Student: The surface this nanobody covers is a helical patch and a neighbouring strand on an antibiotic biosynthesis monooxygenase from the Terrabacteria group.

The target is: MMVLARIRQGDEEQFEAAYAEVTAKVAGTPGHIRDELLRPTADDDRYILLSEWENTAAFLAWEDAPIHKQTTTPLRPYWAGAVERNIHEVAYSLKEI

The starting binder is: QVQLVETGGGLVQAGGSLRLSCAASGNSGRVKETGWYRQAPGKQRELVAAIKSSGTITYADSVQGRFTISRDNAKNAVYLQMNSLTPEDTAVYFCNAEIINAKRKYTIMEYWGQGTQVTVSS

Predicted complex (target, then binder):
């Protein structure tokens, strides 16, 4: 799963701190694997909130539960405009990092 | 692009009523969920009421029985009837909509309005 969002100019550091607090609360959810926050480095000025799950059903179960909005609503004031959420399946992964 | 515009905010005395309206323009997809959030000064934004495409409605405990969410699909509008208001309901109220992409079922666009101020005086 990925969320693509522009962040209000000047609030990037505060947003990144809020993200860290939110992802700590998602950890341990059934089917959740890990989260990553990607900063824009090119012409596309959106952050990517990357969240890896064992399968689409596990993510959708969490997304549809009341805990999802309770946990993630603190991030919403930082968004500058419309936010896009996409789901992709991992076709290949090399785990040596 | 979808734009959300809130109206109906203002100043009201405790015990009074207000009706908020949120109009959506440019909608080209199916609404998954729409609703109202609020943020008081120095507090985190919180859910007030939401309605899913299924018709399922959720209210925050603090507003249950006093607030009523409704929608008019023909007008692409959502409403919040607020009764028995107290000073603790003072906040900026935001409209939210989650819209499913017509061609990509796993793509959702999330939109927010700019907010409307509700002030409840004692």
């Amino acid at each position: 799963m990925m969320v693509l969002a522009r962040i209000r100019q000047g609030d990037e550091e505060q947003f990144e701190a809020a993200y860290a607090e939110v992802t700590a609360k998602v950890a341990g959810t059934p089917g959740h694997i890990r989260d990553e926050l990607l900063r824009p480095t090119a012409d596309d000025d959106r952050y990517i909130l990357l969240s890896e799950w064992e399968n689409t059903a596990a993510f959708l179960a969490w997304e549809d539960a009341p805990i999802h909005k309770q946990t993630t609503t603190p991030l919403r004031p930082y968004w500058a405009g419309a936010v896009e959420r996409n789901i992709h399946e991992v076709a290949y992964s090399l785990k040596e990092i | 692009q979808v734009q959300l515009v809130e109206t109906g905010g203002g100043l009201v005395q405790a015990g009074g009523s207000l009706r908020l309206s949120c109009a959506a323009s440019g909608n080209s997809g199916r609404v998954k969920e729409t609703g109202w959030y609020r943020q008081a000064p120095g507090k985190q934004r919180e859910l007030v009421a939401a309605i899913k495409s299924s018709g399922t409605i959720t209210y925050a405990d603090s507003v249950q029985g006093r607030f009523t969410i409704s929608r008019d699909n023909a007008k692409n509008a959502v409403y919040l009837q607020m009764n028995s208001l107290t000073p603790e309901d003072t906040a900026v109220y935001f409209c939210n909509a989650e819209i499913i992409n017509a061609k990509r079922k796993y793509t959702i666009m999330e939109y927010w309005g700019q907010g409307t101020q509700v002030t409840v005086s004692s």

How do they meet?

Tutor: The binder's CDR3 loop runs along the target strand from Val83 to Asn86, while its framework rests against target Thr73, Pro74, Arg76 and Pro77. Numbering is sequential along each chain, with no antibody scheme. All structures and outcomes here are computed predictions, not assay measurements.

Student: The first round is Tyr106→Arg in CDR3. What does that tyrosine do, and how does the substitution fare?

Tutor: It lies against target Thr56 and Ile87, and its backbone hydrogen-bonds to Arg85. The predicted effect is negative relative to the parent, meaning the best design so far. No reliable pose emerges, but a positive charge may be unwelcome near target Arg85.

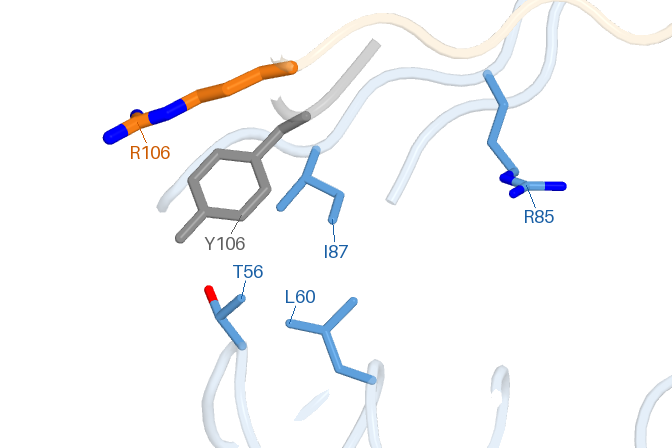
Tyr106→Arg is shown with the old side chain gray, the new one orange, and target Thr56, Leu60, Arg85 and Ile87 blue. Here and below, any dashes link polar atoms that lie close in one sampled model; only those that persist from model to model count as bonds in the text.

Student: What about Lys52→Asp/Thr107→His/Ile108→Glu?

Tutor: Binder Lys52, in CDR2, grazes target Asp64. In CDR3, Thr107 touches target Glu84 and hydrogen-bonds to Asn86, while Ile108 rests on target Arg85 and pairs with its backbone. This is a predicted loss, with no dependable structure. The added acids might suit this partly acidic surface poorly, though no substitution is isolated.

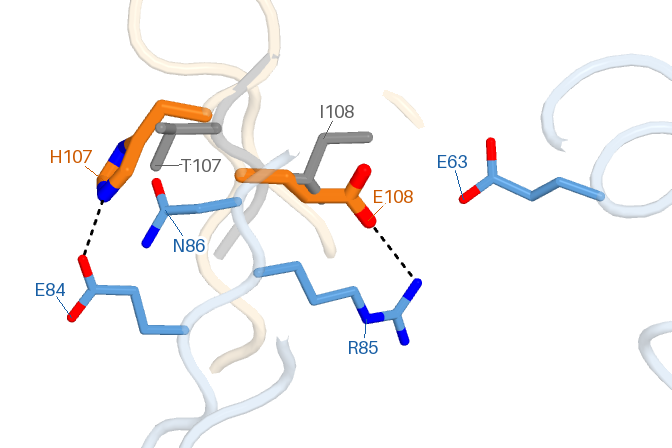
Ile108→Glu and Thr107→His appear with target Glu63, Glu84, Arg85 and Asn86.

Student: And Glu33→Gly, in CDR1?

Tutor: The glutamate only brushes target Lys69. By the model, the variant is less likely to bind. Its placement is uncertain; glycine may loosen the loop or remove a weak attraction to the lysine.

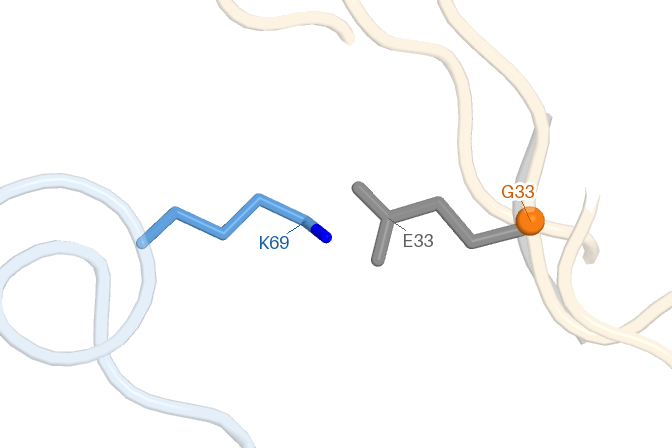
Glu33→Gly is drawn beside target Lys69.

Student: How does Thr107→Asp/Ile108→Phe do, replacing the residues on target Glu84, Arg85 and Asn86?

Tutor: It gives a predicted gain and becomes the parent. Asp107 sits against target Asn86 and hydrogen-bonds to the backbone of Ile87. Phe108 keeps the backbone pairing and packing with target Arg85, whose flat charged group may suit an aromatic ring. Either substitution could be responsible. Elsewhere, binder Met109 reaches target Ala82, while Lys32 loses its salt bridge to target Asp64 and Tyr106 leaves Thr56.

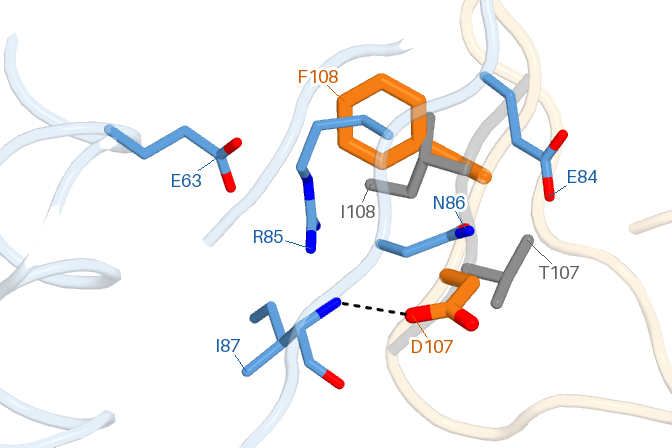
Ile108→Phe and Thr107→Asp are shown among target Glu63, Glu84, Arg85, Asn86 and Ile87.

Student: On that parent, what comes of Tyr106→Ile/Asp107→Arg/Phe108→Leu?

Tutor: These residues line the target from Arg85 to Ile87, and replacing them brings a predicted loss. The new contacts are unresolved. Reversing the charge at 107 and removing the ring at 108 are both plausible causes.

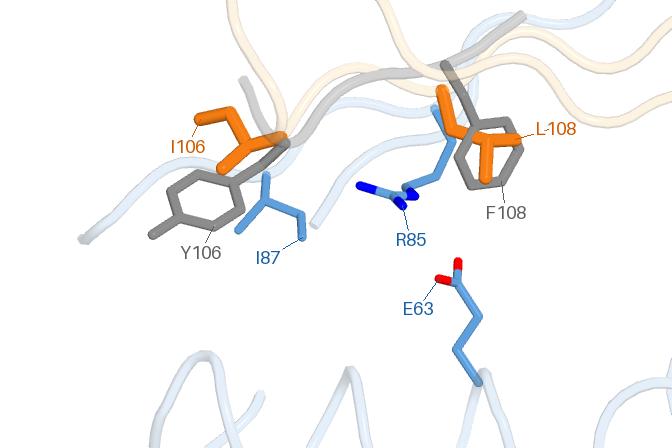
Phe108→Leu and Tyr106→Ile appear with target Glu63, Arg85 and Ile87.

Student: And Glu33→Gln/Tyr106→Asp/Phe108→Val?

Tutor: Glu33 skims target Lys69, Tyr106 contacts Arg85 and Ile87, and Phe108 lies on Arg85. The predicted effect is strongly negative. Valine may cover the arginine poorly, but without a trustworthy pose the blame cannot be divided.

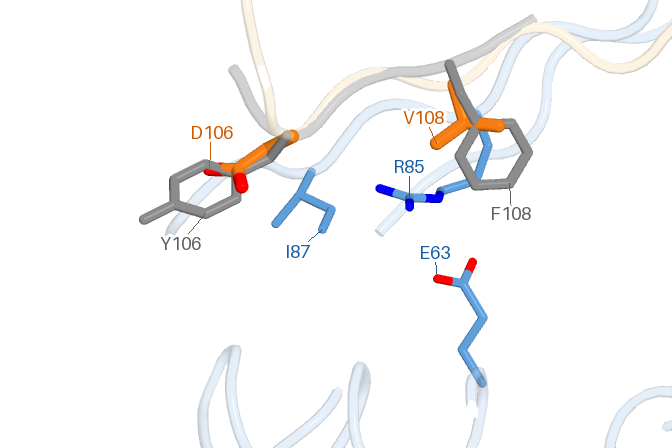
Target Glu63, Arg85 and Ile87 accompany Phe108→Val and Tyr106→Asp.

Student: Asp107→Leu/Phe108→Asp changes the residues bonded to target Ile87 and Arg85. What follows?

Tutor: A large predicted loss, with no settled pose. Leucine's side chain cannot hydrogen-bond, and aspartate offers little packing surface. An acid beside target Arg85 apparently does not make up for what is removed.

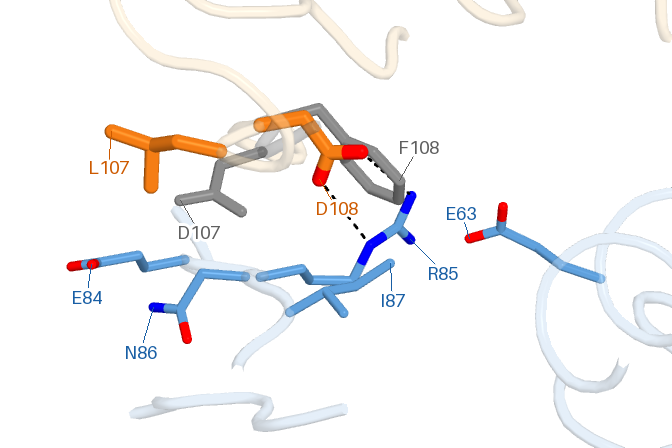
Phe108→Asp and Asp107→Leu are drawn with target Glu63, Glu84, Arg85, Asn86 and Ile87.

Student: What happens with Lys32→Arg/Tyr111→Arg?

Tutor: In this parent, CDR1's Lys32 forms a salt bridge with target Glu63, and CDR3's Tyr111 leans on target Ala82. The model makes the variant less likely to bind. Neither arginine holds a contact, and the binder shifts. Its Glu33 pairs with target Lys69 and Tyr37 engages Arg76, but the hydrogen bonds from Lys52 to target Asp64 and from Tyr106 to Arg85 disappear. The lost contacts seem to outweigh the new ones.

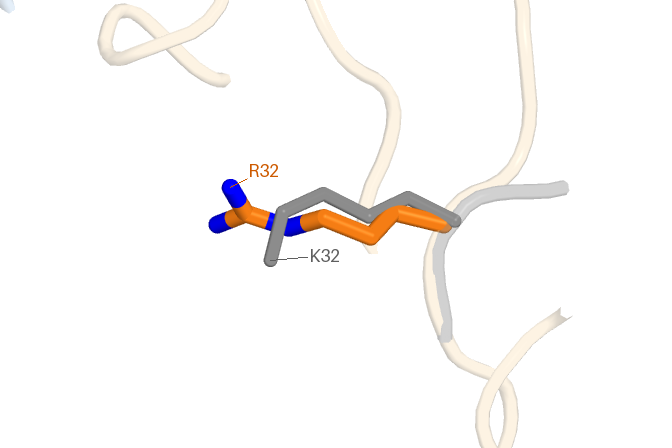
Lys32→Arg is shown with the old binder laid onto the new pose and no target residue near enough to draw.

Student: And Lys32→Glu alone, at that bridge to target Glu63?

Tutor: The predicted effect is negative. The pose is unreliable, but an acid facing another acid would probably turn attraction into repulsion.

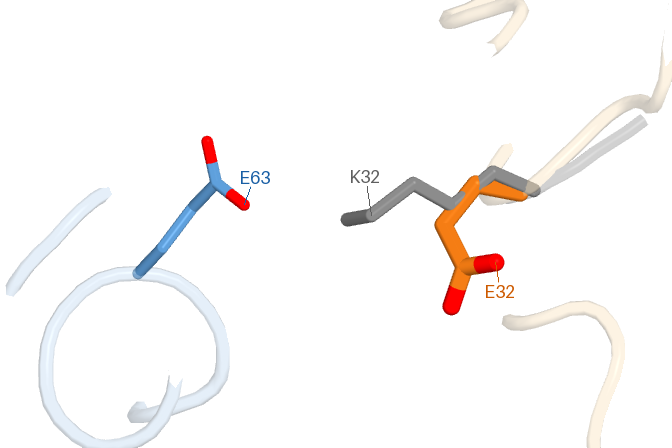
Lys32→Glu appears with target Glu63, the variant laid onto the parent's pose.

Student: How about Glu98→Lys/Phe108→Val?

Tutor: Glu98, in CDR3, makes a salt bridge with target Lys69, and Phe108 covers Arg85. This design is far less likely to bind, by the model, and cannot be placed with confidence. Lysine facing lysine should repel, although losing the ring may also matter.

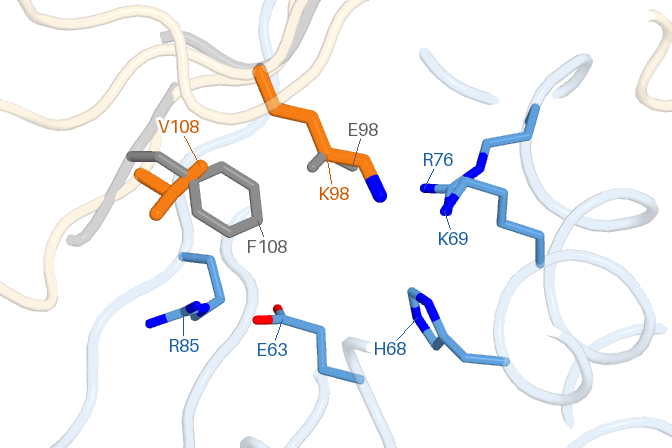
Phe108→Val and Glu98→Lys are shown with target Glu63, His68, Lys69, Arg76 and Arg85.

Student: What does Tyr106→Asn do?

Tutor: The tyrosine touches target Ile87 and bonds to Arg85 through its own backbone. The predicted effect is positive, so Asn106 joins the parent. The backbone bond survives while the Ile87 packing goes, suggesting the ring is dispensable. The contacts at this position do not explain why asparagine does better.

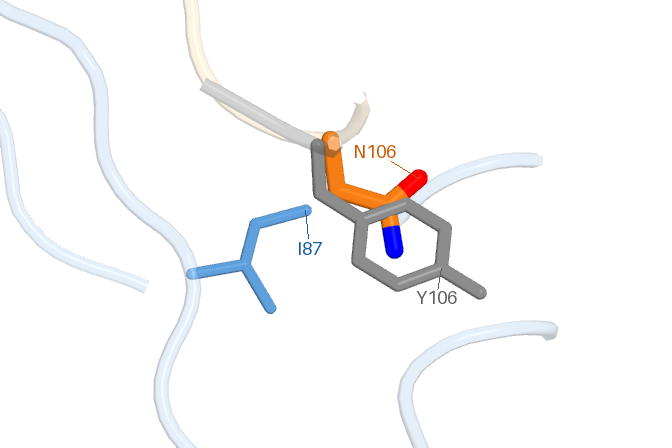
Tyr106→Asn is drawn beside target Ile87.

Student: And Glu33→Phe, where the glutamate just reaches target Lys69?

Tutor: That is a large predicted loss. Phenylalanine finds no lasting partner. Binder Lys52 trades its hydrogen bond to target Asp64 for packing, and Ser53 bonds to that aspartate, while Gln44 and Glu110 lose their packing on target Pro74 and Arg76, respectively. In these surroundings, the ring may disturb the fit while adding nothing.

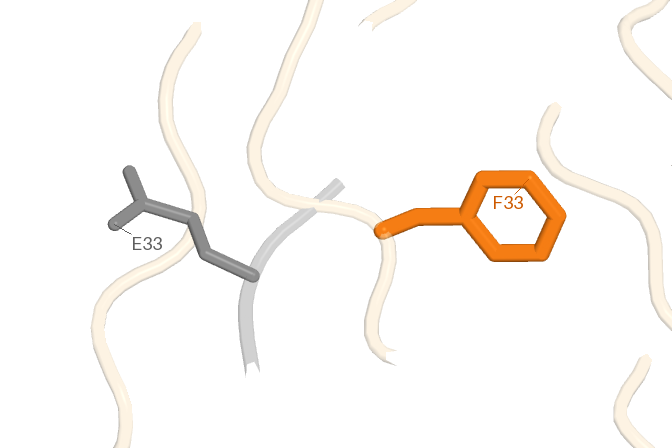
Glu33→Phe is shown with the old binder laid onto the new pose and no target residue within drawing range.

Student: What about Glu98→Asp/Phe108→Ala/Glu110→Gln?

Tutor: Glu98 pairs with target Lys69, and Phe108 now touches Glu63 as well as Arg85. Glu110, also in CDR3, has a salt bridge to target Arg76, a hydrogen bond to Trp79 and backbone pairing with Val83. The predicted loss is large, and no clear pose remains. A shorter acid, a missing ring and a neutralized charge could each contribute.

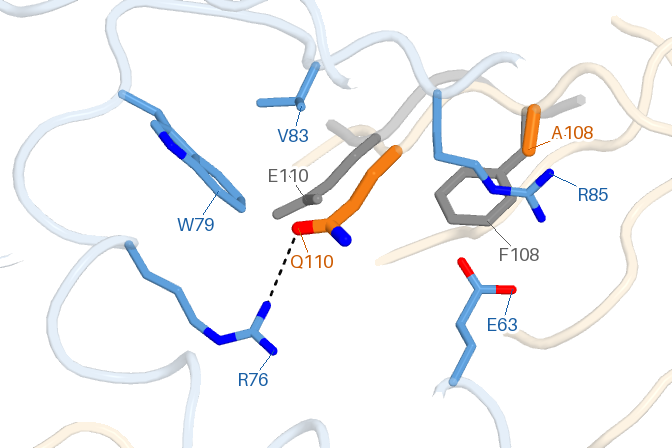
Glu110→Gln and Phe108→Ala appear with target Glu63, Arg76, Trp79, Val83 and Arg85.

Student: How does the round with Glu33→Tyr/Lys52→His/Asp107→Glu turn out?

Tutor: Glu33 is at the edge of target Lys69, while Lys52 and Asp107 bond to the target backbone at Asp64 and Ile87. The predicted effect is negative. Tyr33 settles against Lys69, His52 has no stable contact, and Glu107 moves to target Ala82 as the binder shifts. Asn106 replaces Phe108 as the backbone partner of Arg85, suggesting that CDR3 slips into a less favorable alignment.

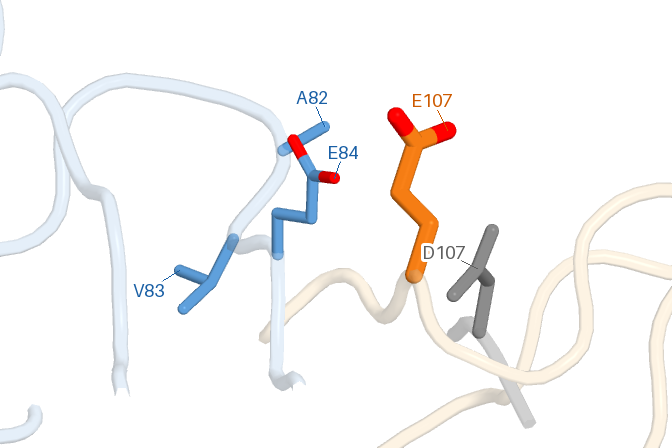
Asp107→Glu is drawn with target Ala82, Val83 and Glu84, the old binder laid onto the new pose.

Student: Lys52→Tyr/Glu98→Asp/Phe108→Asp alters the partners of target Asp64, Lys69, Glu63 and Arg85. What is the result?

Tutor: By the model, it is much less likely to bind. No contacts can be trusted, but Asp98 may fall short of Lys69, and Asp108 may lose packing and repel target Glu63. The tyrosine's share is unknown.

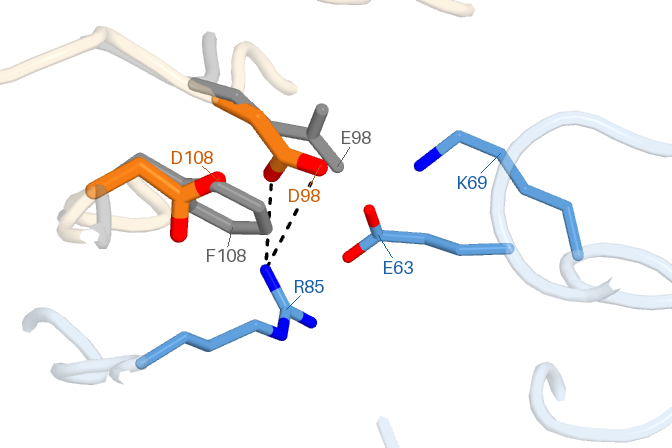
Phe108→Asp and Glu98→Asp are shown with target Glu63, Lys69 and Arg85.

Student: And Ser28→Ile, in CDR1?

Tutor: The serine has no persistent contact with the target. The prediction is essentially unchanged, and the parent stays. Isoleucine makes no lasting contact either, which probably explains the indifference.

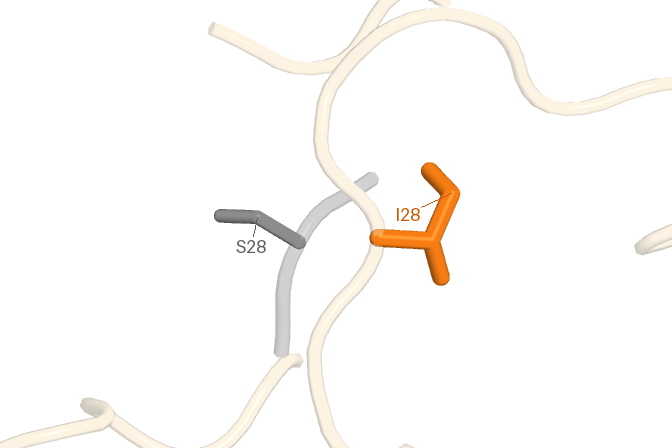
Ser28→Ile appears with no target residue close enough to draw.

Student: What does Asp107→Ser do on its own?

Tutor: The aspartate lies against target Asn86 and bonds to the Ile87 backbone. The predicted effect is strongly negative, with no reliable pose. This round isolates position 107, and suggests that serine lacks the reach or charge to hold that backbone.

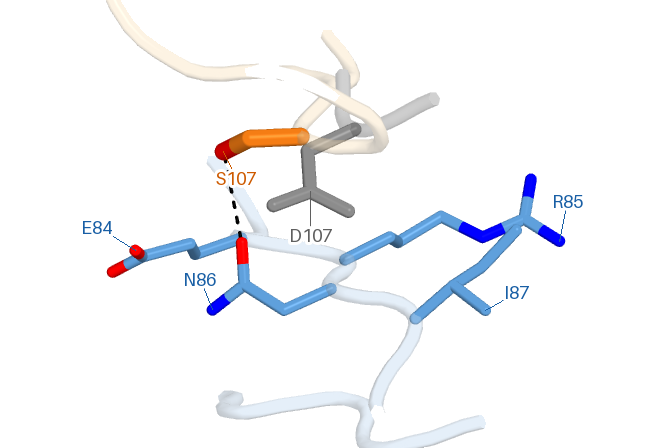
Asp107→Ser is drawn with target Glu84, Arg85, Asn86 and Ile87.

Student: And Glu33→Phe/Lys52→Tyr/Ile100→Tyr?

Tutor: Glu33 grazes target Lys69, Lys52 bonds to the backbone of Asp64, and Ile100 in CDR3 has no regular target partner. This is a predicted gain, and all three substitutions are kept. Phe33 and framework Leu47 now press against target Lys69, and Tyr52 lightly touches Asp64, Pro66 and Lys69. Tyr100 still holds no contact. Binder Tyr37 gains packing on target Arg76 as Glu110 loses it, and Gln44 leaves target Pro74.

Nonpolar groups may suit the lysine's hydrocarbon stem. Since Glu33→Phe alone is a large predicted loss, the gain appears to need Tyr52, Tyr100 or both.

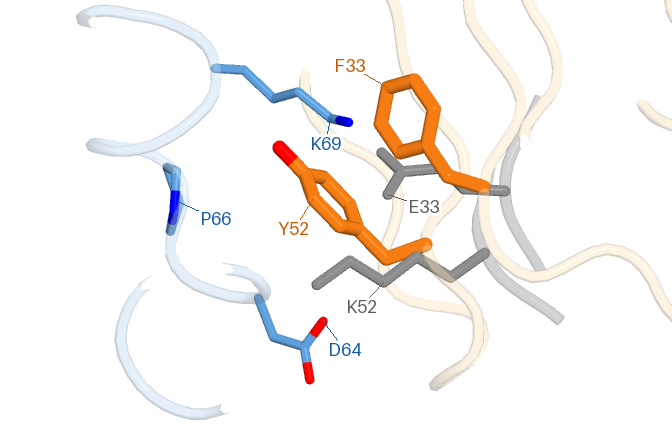
Lys52→Tyr and Glu33→Phe are shown with target Asp64, Pro66 and Lys69.

Student: Which design is best overall?

Tutor: That one, carrying Glu33→Phe/Lys52→Tyr/Ile100→Tyr/Tyr106→Asn/Thr107→Asp/Ile108→Phe. By the model it is far more likely to bind than the start, though its interface is predicted with only moderate confidence.

Its sequence is: QVQLVETGGGLVQAGGSLRLSCAASGNSGRVKFTGWYRQAPGKQRELVAAIYSSGTITYADSVQGRFTISRDNAKNAVYLQMNSLTPEDTAVYFCNAEIYNAKRKNDFMEYWGQGTQVTVSS

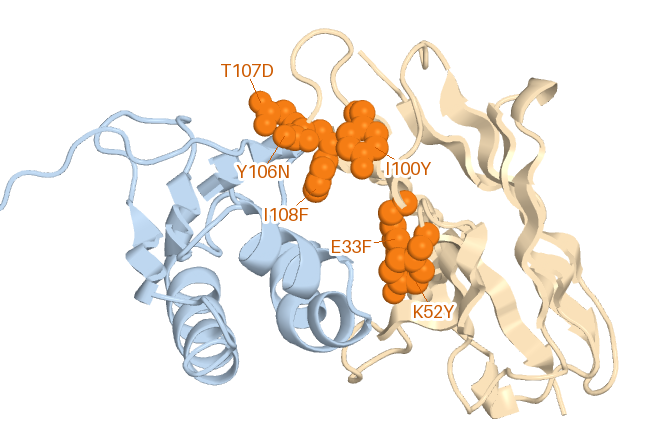
The whole final complex is shown with the target pale blue, the binder pale orange and the side chains that differ from the start as orange spheres.

Student: So what does this target want from a binder?

Tutor: The predictions favor a CDR3 whose backbone pairs with target Val83 and Arg85. Along it, they favor aspartate at 107 for the Ile87 backbone, asparagine over tyrosine or arginine at 106, and phenylalanine at 108 against target Arg85 and Glu63, although 108 is never changed alone. Binder Met109 and Tyr111 add packing around target Ala82.

Over the helical patch, they favor complementary charges: binder Lys32 with target Glu63 and Asp64, Glu98 with Lys69, and Glu110 with Arg76. Framework Tyr37, Arg45, Leu47 and Trp112 supply packing, and aromatic residues at 33, 52 and 100 are favored as a set.

They argue against reversing those charges, putting serine at 107, or introducing glycine or a lone phenylalanine at 33. Every combination that gives up the ring at 108 is also a predicted loss.